# A nanobody against a YdaS/YdaT antitoxin

The starting design is a 125-residue nanobody with no settled position on its target, the YdaS/YdaT antitoxin of a toxin-antitoxin system from Alteromonadales. All structures and binding outcomes described here come from computer prediction, not from experiment.

Target sequence, possibly one domain of the protein: MNNIAKAVKIYGGQTKLGNALGVKQASVWDWMNKYGQAPAKYITRISELTNGQVTIDELLADHVKTDKESAA

Starting nanobody: QVQLVETGGGLVQAGGSLRLSCAASGRTFSSYTIAWFRQAPGTEREFVALILSEGTTAYADSVKGRFVISRDNDKNMAYLQMNSLKSEDTAIYYCGARDPDLFGNLFSSSDYDYWGQGTQVTVSS

Folding the sequences together gives this model.
């Protein structure tokens, strides 16, 4: 499980996290399933929303582990 | 479009310090991820440090505790303070800028869209 998927689980779901960030549920789904990472601009806010249960370093680690051309 | 120019390189003795600057022109500097990479002859371009638009930083293990990346969004500048320099730090240092909305590997030079021409840092022993 990538760290963005972990953050979604902790926060309470894709729609709930999307609403907190001002993005569509479909975008959050893409982060979890298509790209395996949250965009860099949201990393700090996502960590804050999980009360640090998913750290900034963990969310950045998704950028190391994820192929740029993730399966669709 | 972002254009980047690195300055501040030079010759320095081991144990010394240098401060590199990355000057940006163009509109959206404050929103971009900025990183420093370096390349020694015969090697691949190696990640050194990055800074996100809101100031979060990450460093390569080889430079942690010695290098500090910073940015001044009002002046469209990023900086790399390099302390306790070693001969293995000798390289051309490049600053790169990356659209924060893109996906990929923030630690890979291939994911950065804009680059400066580089500045040479030479550490003599």
């Amino acid at each position: 499980m990538n760290n963005i998927a972990k953050a979604v689980k902790i926060y309470g779901g894709q729609t709930k996290l999307g609403n907190a960030l001002g993005v569509k549920q479909a975008s959050v789904w893409d982060w979890m399933n298509k790209y395996g990472q949250a965009p860099a601009k949201y990393i700090t806010r996502i960590s804050e929303l999980t009360n640090g249960q998913v750290t900034i370093d963990e969310l950045l680690a998704d950028h190391v582990k994820t192929d740029k051309e993730s399966a669709a | 479009q972002v254009q980047l120019v690195e300055t501040g390189g030079g010759l320095v003795q081991a144990g010394g310090s240098l401060r590199l600057s990355c000057a940006a022109s163009g509109r959206t500097f404050s929103s971009y991820t900025i990183a420093w990479f370096r390349q020694a002859p015969g090697t691949e371009r190696e990640f050194v440090a990055l800074i996100l638009s809101e100031g979060t930083t990450a460093y390569a293990d080889s430079v942690k505790g010695r290098f500090v990346i910073s940015r001044d969004n009002d002046k469209n500048m990023a900086y790399l303070q390099m302390n306790s320099l070693k001969s293995e730090d000798t390289a051309i240092y490049y600053c790169g800028a990356r659209d924060p909305d893109l996906f990929g590997n923030l630690f890979s030079s291939s994911d950065y869209d804009y680059w400066g021409q580089g500045t040479q840092v030479t550490v003599s022993s």

Residues are numbered sequentially along each chain, not by an antibody scheme. Each mutant is made from the current lead, the best design up to that point, and compared with it. All changes are in the nanobody.

## The CDR3 and CDR2 loops

Pro100→Leu changes a CDR3 residue that has no reliable contacts in the unsettled starting design. Predicted affinity is about the same, and the change is dropped. The mutant cannot be placed with confidence either, so the comparison says little about this position.

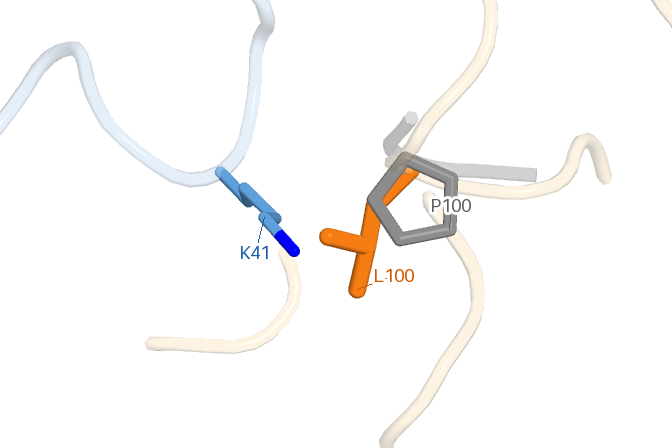
Pro100→Leu beside target Lys41, with the old side chain gray, the new one orange and the target blue. Throughout, dashed lines are the polar contacts of just the one model drawn; the text goes by what most predictions agree on, which may be fewer bonds.

Thr56→Ser removes a methyl group from a CDR2 residue, also without a known partner. The modelled interaction gets stronger, and this mutant becomes the current lead. The nanobody now takes a defined position, with Ser56 against Ile56 of the target. The smaller side chain may let CDR2 settle closer to the surface.

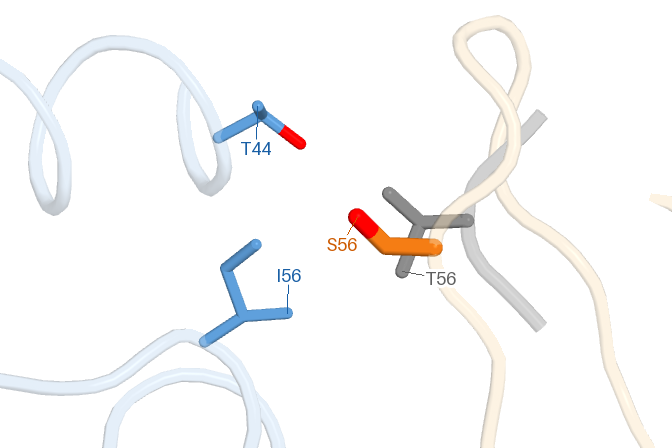
Thr56→Ser with target Thr44 and Ile56.

## CDR2 opposite target Asp57 and Leu60

Leu50→Phe enlarges a side chain that only grazes target Leu60. Predicted affinity is much lower, so leucine stays. The complex loses its defined arrangement, which suggests that a light contact does not imply room for a rigid aromatic ring.

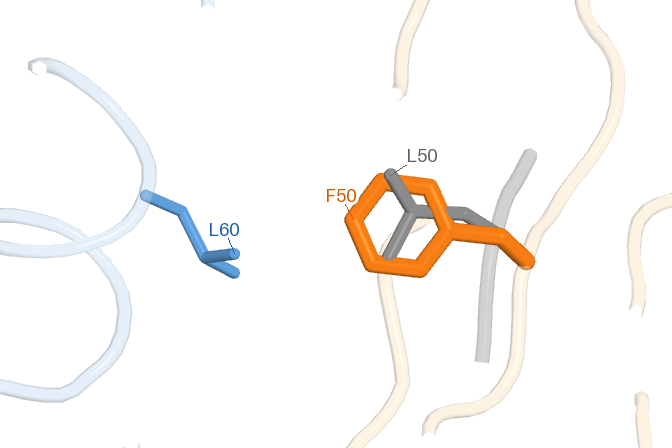
Leu50→Phe next to target Leu60.

Ala58→Asp puts a charge on another residue at the fringe of target Leu60. This mutant is inferior by the score and is set aside. The new carboxylate lies close to target Asp57, and repulsion between the two negative charges is the likely cost.

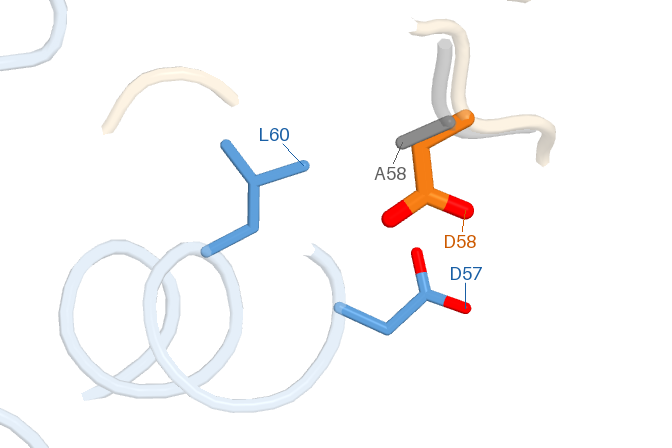
Ala58→Asp with target Asp57 and Leu60.

## Leucines facing the target's helices

Leu106→Val shortens a CDR3 side chain that rests on target His63. The change is expected to enhance affinity and joins the current lead. Valine still lies against His63, so the contacts do not explain the gain. A compact, branched side chain may simply fit this helix more easily.

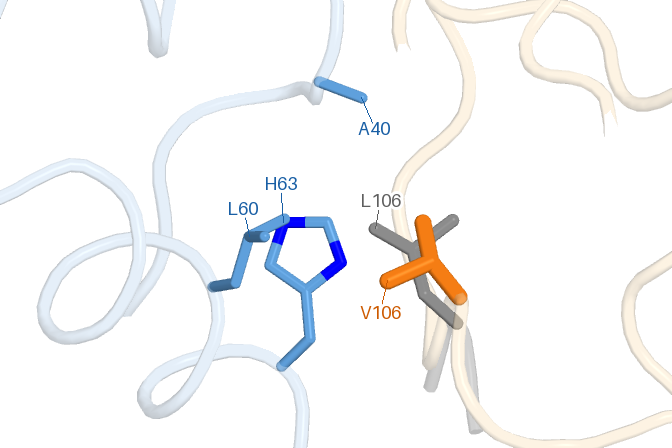
Leu106→Val among target Ala40, Leu60 and His63.

Leu52→Ala cuts back the CDR2 side chain that covers target Ile43. The modelled interaction gets far weaker, and Leu52 is retained. No reliable placement survives. Leucine against isoleucine buries two nonpolar surfaces, and alanine is probably too short to preserve that anchor.

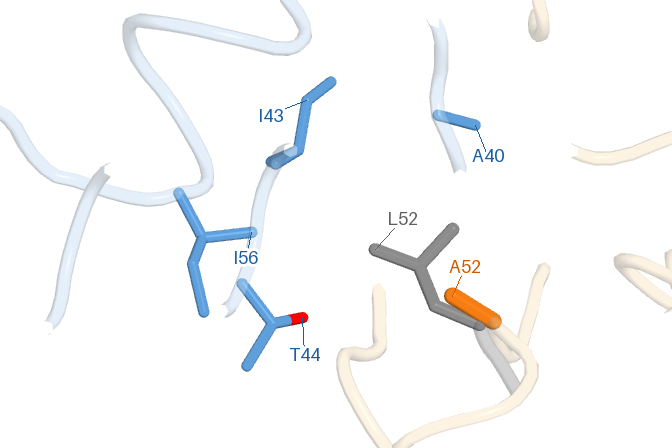
Leu52→Ala, laid onto the earlier design's pose, with target Ala40, Ile43, Thr44 and Ile56.

## CDR3 along target Gln37 to Lys41

Pro100→Thr replaces a residue that now lies against target Ala40 and Lys41 and forms backbone-to-backbone hydrogen bonds with both. Predicted affinity is lower, and proline stays. Threonine keeps the hydrogen bonds and the Lys41 contact but no longer nestles against Ala40. The proline ring restricts backbone rotation, so it may hold the loop ready for this pairing.

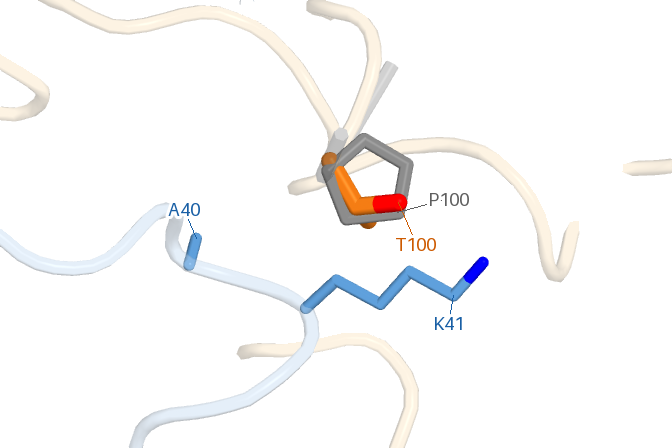
Pro100→Thr with target Ala40 and Lys41.

Leu102→Gly removes a side chain that merely brushes target Gln37 and Pro39. The change is expected to reduce affinity sharply and is not kept. Glycine retains a faint contact with Pro39, while the nanobody's Pro100 loses its packing on Ala40. So little direct contact is at stake that the cause is more likely glycine's flexibility, which could loosen the loop.

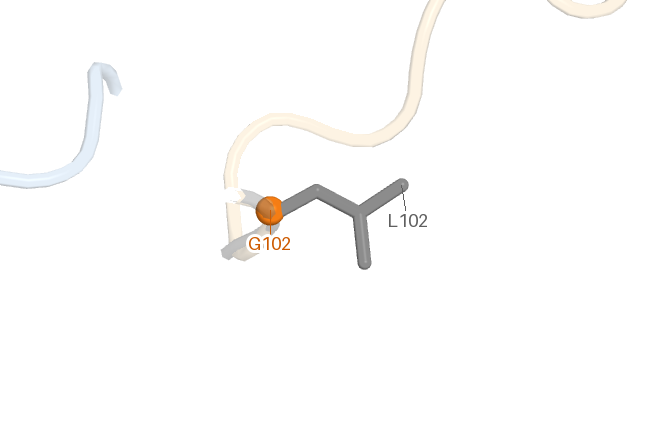
Close-up of Leu102→Gly, with no target residue near enough to be drawn.

Asp101→Leu replaces a residue that both lies against target Lys41 and forms a salt bridge with it. Predicted affinity is much higher, and the mutant takes over as the current lead. Leucine keeps the Lys41 contact without the charge pair. Elsewhere, the backbone of Val106 gains a hydrogen bond to target His63, and Pro100 gives up its packing on Ala40.

Lysine has a long hydrocarbon stem beneath its charged tip, and covering that stem may be worth more than an exposed salt bridge, which must compete with water. A small shift of the whole loop may also contribute.

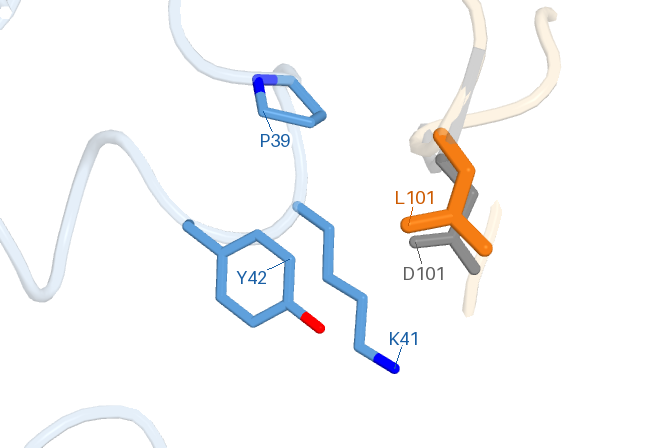
Asp101→Leu with target Pro39, Lys41 and Tyr42.

## The surface around target Leu60

Phe107→Ile changes the CDR3 ring that spans target Leu60 and Val64. The result is far inferior by the score, so phenylalanine remains. Isoleucine reaches only Val64, and the hydrogen bond from Val106 to His63 disappears. These two target residues lie one helical turn apart, and isoleucine seems too small to cover both.

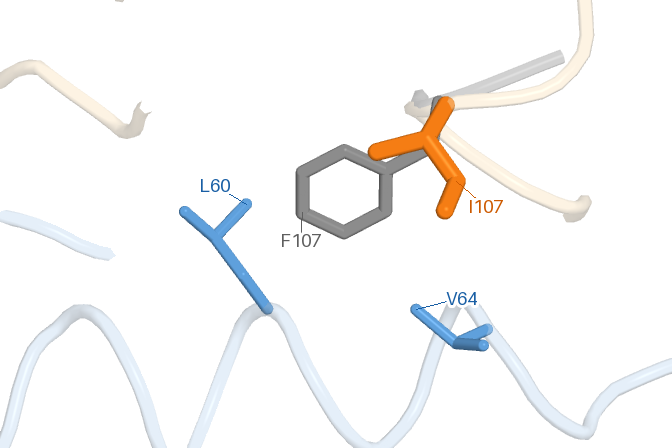
Phe107→Ile with target Leu60 and Val64.

Ser56→Trp alters a residue that, in the current lead, hydrogen-bonds to target Thr44 and sits against target Ile56. Predicted affinity falls steeply, and the change is discarded. Tryptophan touches Ile56 and Asp57 and hydrogen-bonds to the latter, while Pro100 regains Ala40. However, the Thr44 bond is gone and Leu52 leaves target Ile43. The bulky ring probably pushes CDR2 out of position, a cost that the new contacts do not repay.

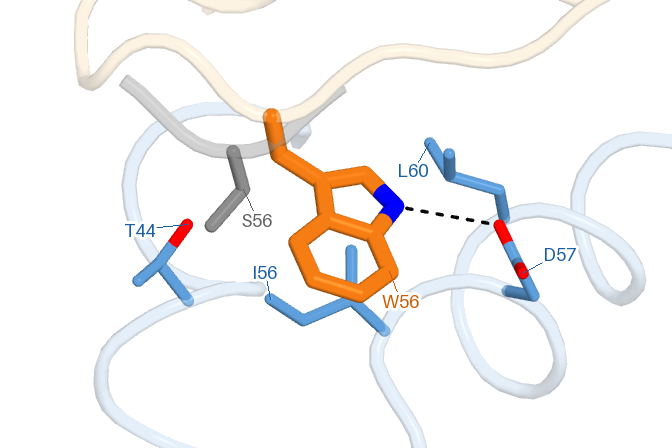
Ser56→Trp with target Thr44, Ile56, Asp57 and Leu60.

## Target Thr44 and the Tyr35 to Lys41 stretch

Glu54→Leu + Phe103→Ile changes both loops at once. Glu54 in CDR2 rests on target Thr44, and Phe103 in CDR3 touches target Trp31, Tyr35, Gln37 and Pro39. The modelled interaction gets stronger, and both changes enter the current lead. Leu54 stays on Thr44, while Ile103 keeps all its predecessor's partners except Trp31. Leucine may suit the threonine methyl group better than a charged side chain does, or isoleucine may fit its site more comfortably. Neither change is tested alone, so the credit cannot be assigned.

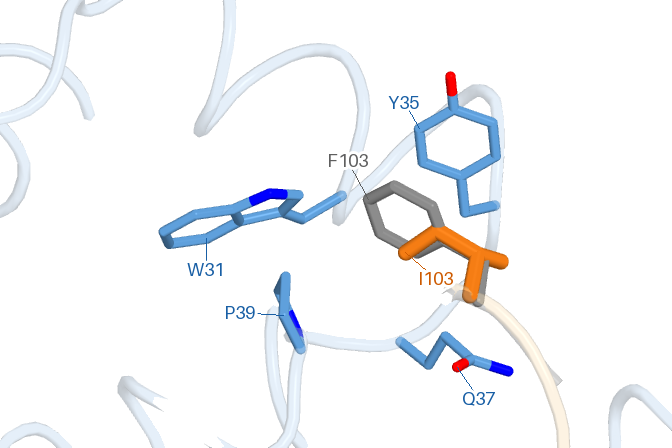
Phe103→Ile, one of the mutant's two changes, with target Trp31, Tyr35, Gln37 and Pro39.

Leu102→Gly is next made in this new background, where the leucine just skims target Gln37. Predicted affinity is lower, and the lead is unchanged. Glycine lightly touches Gln37 and Pro39, but three other contacts vanish: Ile103 with target Pro39, Val106 with target Leu60, and the hydrogen bond from Asn105 to target Asp67. Losses spread along CDR3 again suggest a less well-ordered loop.

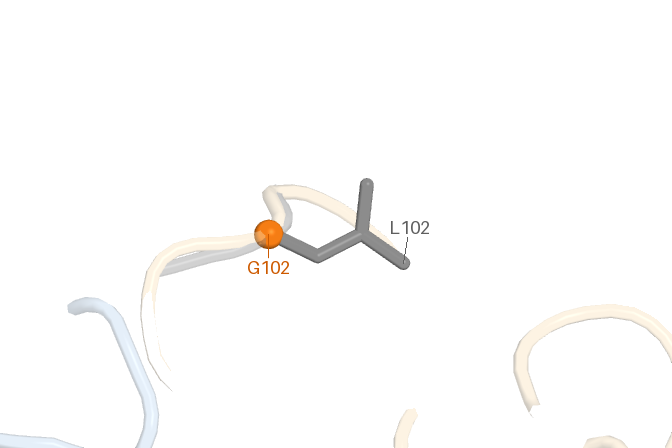
Leu102→Gly in the updated design, with no target residue within drawing distance.

Pro100→Leu is also revisited, now that the proline lies on target Lys41 and pairs with the backbone of Ala40 and Lys41. The modelled interaction gets much weaker, and the mutant is dropped. Leucine preserves those local contacts, although Val106 comes away from target Leu60. As with threonine, the missing ring constraint is a plausible cause. The same change probably looked neutral in the starting design because there was no settled interface to disturb.

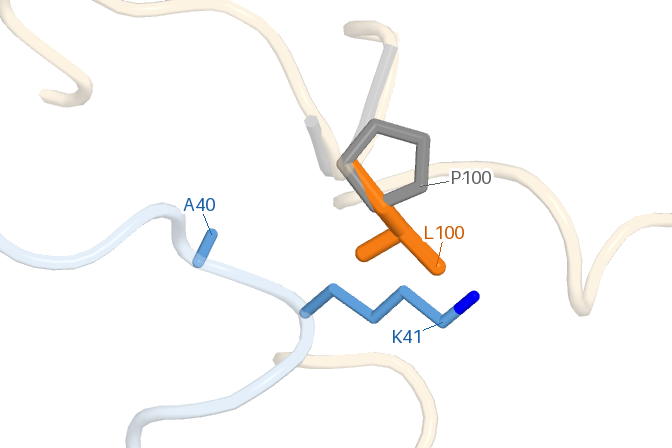
Pro100→Leu with target Ala40 and Lys41.

## Side-chain shape across both loops

Leu52→Ile + Phe107→Trp alters the residue on target Ile43 together with the one bridging target Leu60 and Val64. The pair is expected to reduce affinity greatly, and neither change is kept. Ile52 still meets Ile43. Trp107 keeps both partners, adds His63 and hydrogen-bonds to the backbone of Leu60. Meanwhile, Ser56 loses its packing on Thr44, and Asn105 its bond to Asp67. The larger ring or the altered branching may shift the loops, but this mutant cannot show which is responsible.

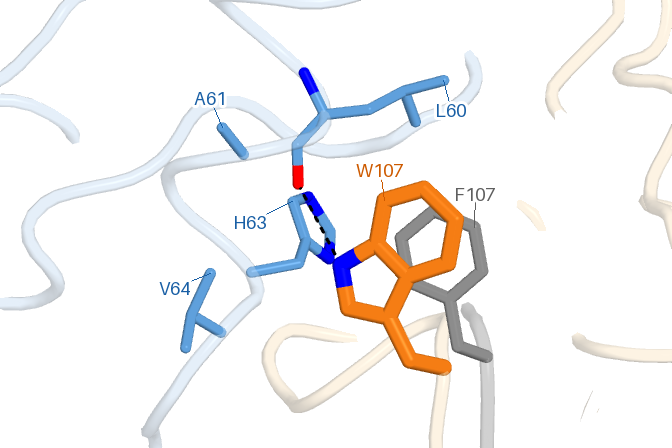
Phe107→Trp, one of the mutant's two changes, with target Leu60, Ala61, His63 and Val64.

Leu102→Val shortens the side chain at the edge of target Gln37. Predicted affinity is essentially unchanged, and the current lead stands. Valine makes the same marginal contact, while the Asn105 bond to Asp67 and the Val106 contact with Leu60 are lost. Glycine loses those two as well, so they are unlikely to explain its penalty alone. A branched side chain of either length may be enough to restrain the loop.

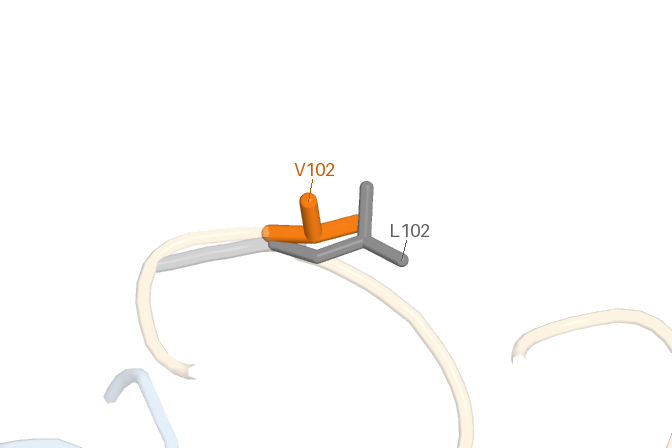
Close-up of Leu102→Val, with no target residue close enough to appear.

Ser56→Thr restores the original residue where serine hydrogen-bonds to target Thr44 and fits against both Thr44 and Ile56. This mutant is far inferior by the score, so serine stays. Threonine keeps the hydrogen bond and the Ile56 contact but loses the close fit to Thr44. Leu52 also parts from Ile43, and Val106 from Leu60. Taken with the tryptophan result, this points to a site too tight for even one extra methyl group.

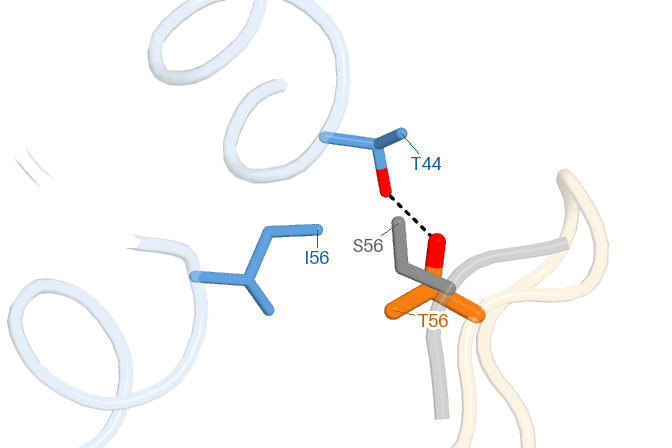
Ser56→Thr with target Thr44 and Ile56.

## The assembled interface

The best design overall carries Glu54→Leu + Thr56→Ser + Asp101→Leu + Phe103→Ile + Leu106→Val. Its predicted affinity is far higher than that of the starting nanobody, and its interface is modelled with confidence.

Final nanobody: QVQLVETGGGLVQAGGSLRLSCAASGRTFSSYTIAWFRQAPGTEREFVALILSLGSTAYADSVKGRFVISRDNDKNMAYLQMNSLKSEDTAIYYCGARDPLLIGNVFSSSDYDYWGQGTQVTVSS

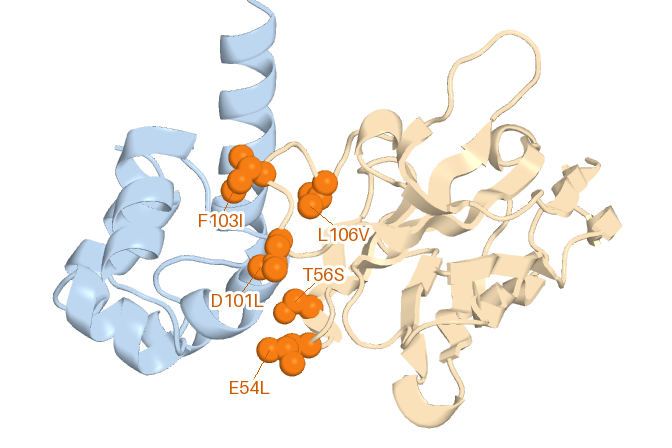
The whole final complex, with the target pale blue, the nanobody pale orange and the side chains that differ from the start as orange spheres.

## What the target asks of a binder

The predictions favor closely fitted, mostly nonpolar side chains on the target's helices, supported by backbone hydrogen bonds. In CDR2, that means leucine at 52 to cover target Ile43 and a small serine at 56, bonded to Thr44 and resting on Ile56. Leucine at 54 also lies on Thr44, though its benefit is seen only together with isoleucine at 103.

In CDR3, they favor proline at 100, where the backbone pairs with target Ala40 and Lys41, and leucine rather than aspartate at 101, against Lys41 and Tyr42. Position 102 accepts leucine or valine. Ile103 covers target Tyr35, Gln37 and Pro39, the backbone of Gly104 bonds to Gln37 and His63, and Asn105 bonds to Asp67, although no mutant tests 104 or 105. Along that same helix, compact valine at 106 and phenylalanine at 107 engage Leu60, His63 and Val64.

The predictions disfavor extra bulk at 50 or 56, a negative charge at 58 near target Asp57, smaller side chains at 52 or 107, replacement of Pro100, and glycine at 102. Added contacts at one position are not enough if the rest of the interface slips to accommodate them.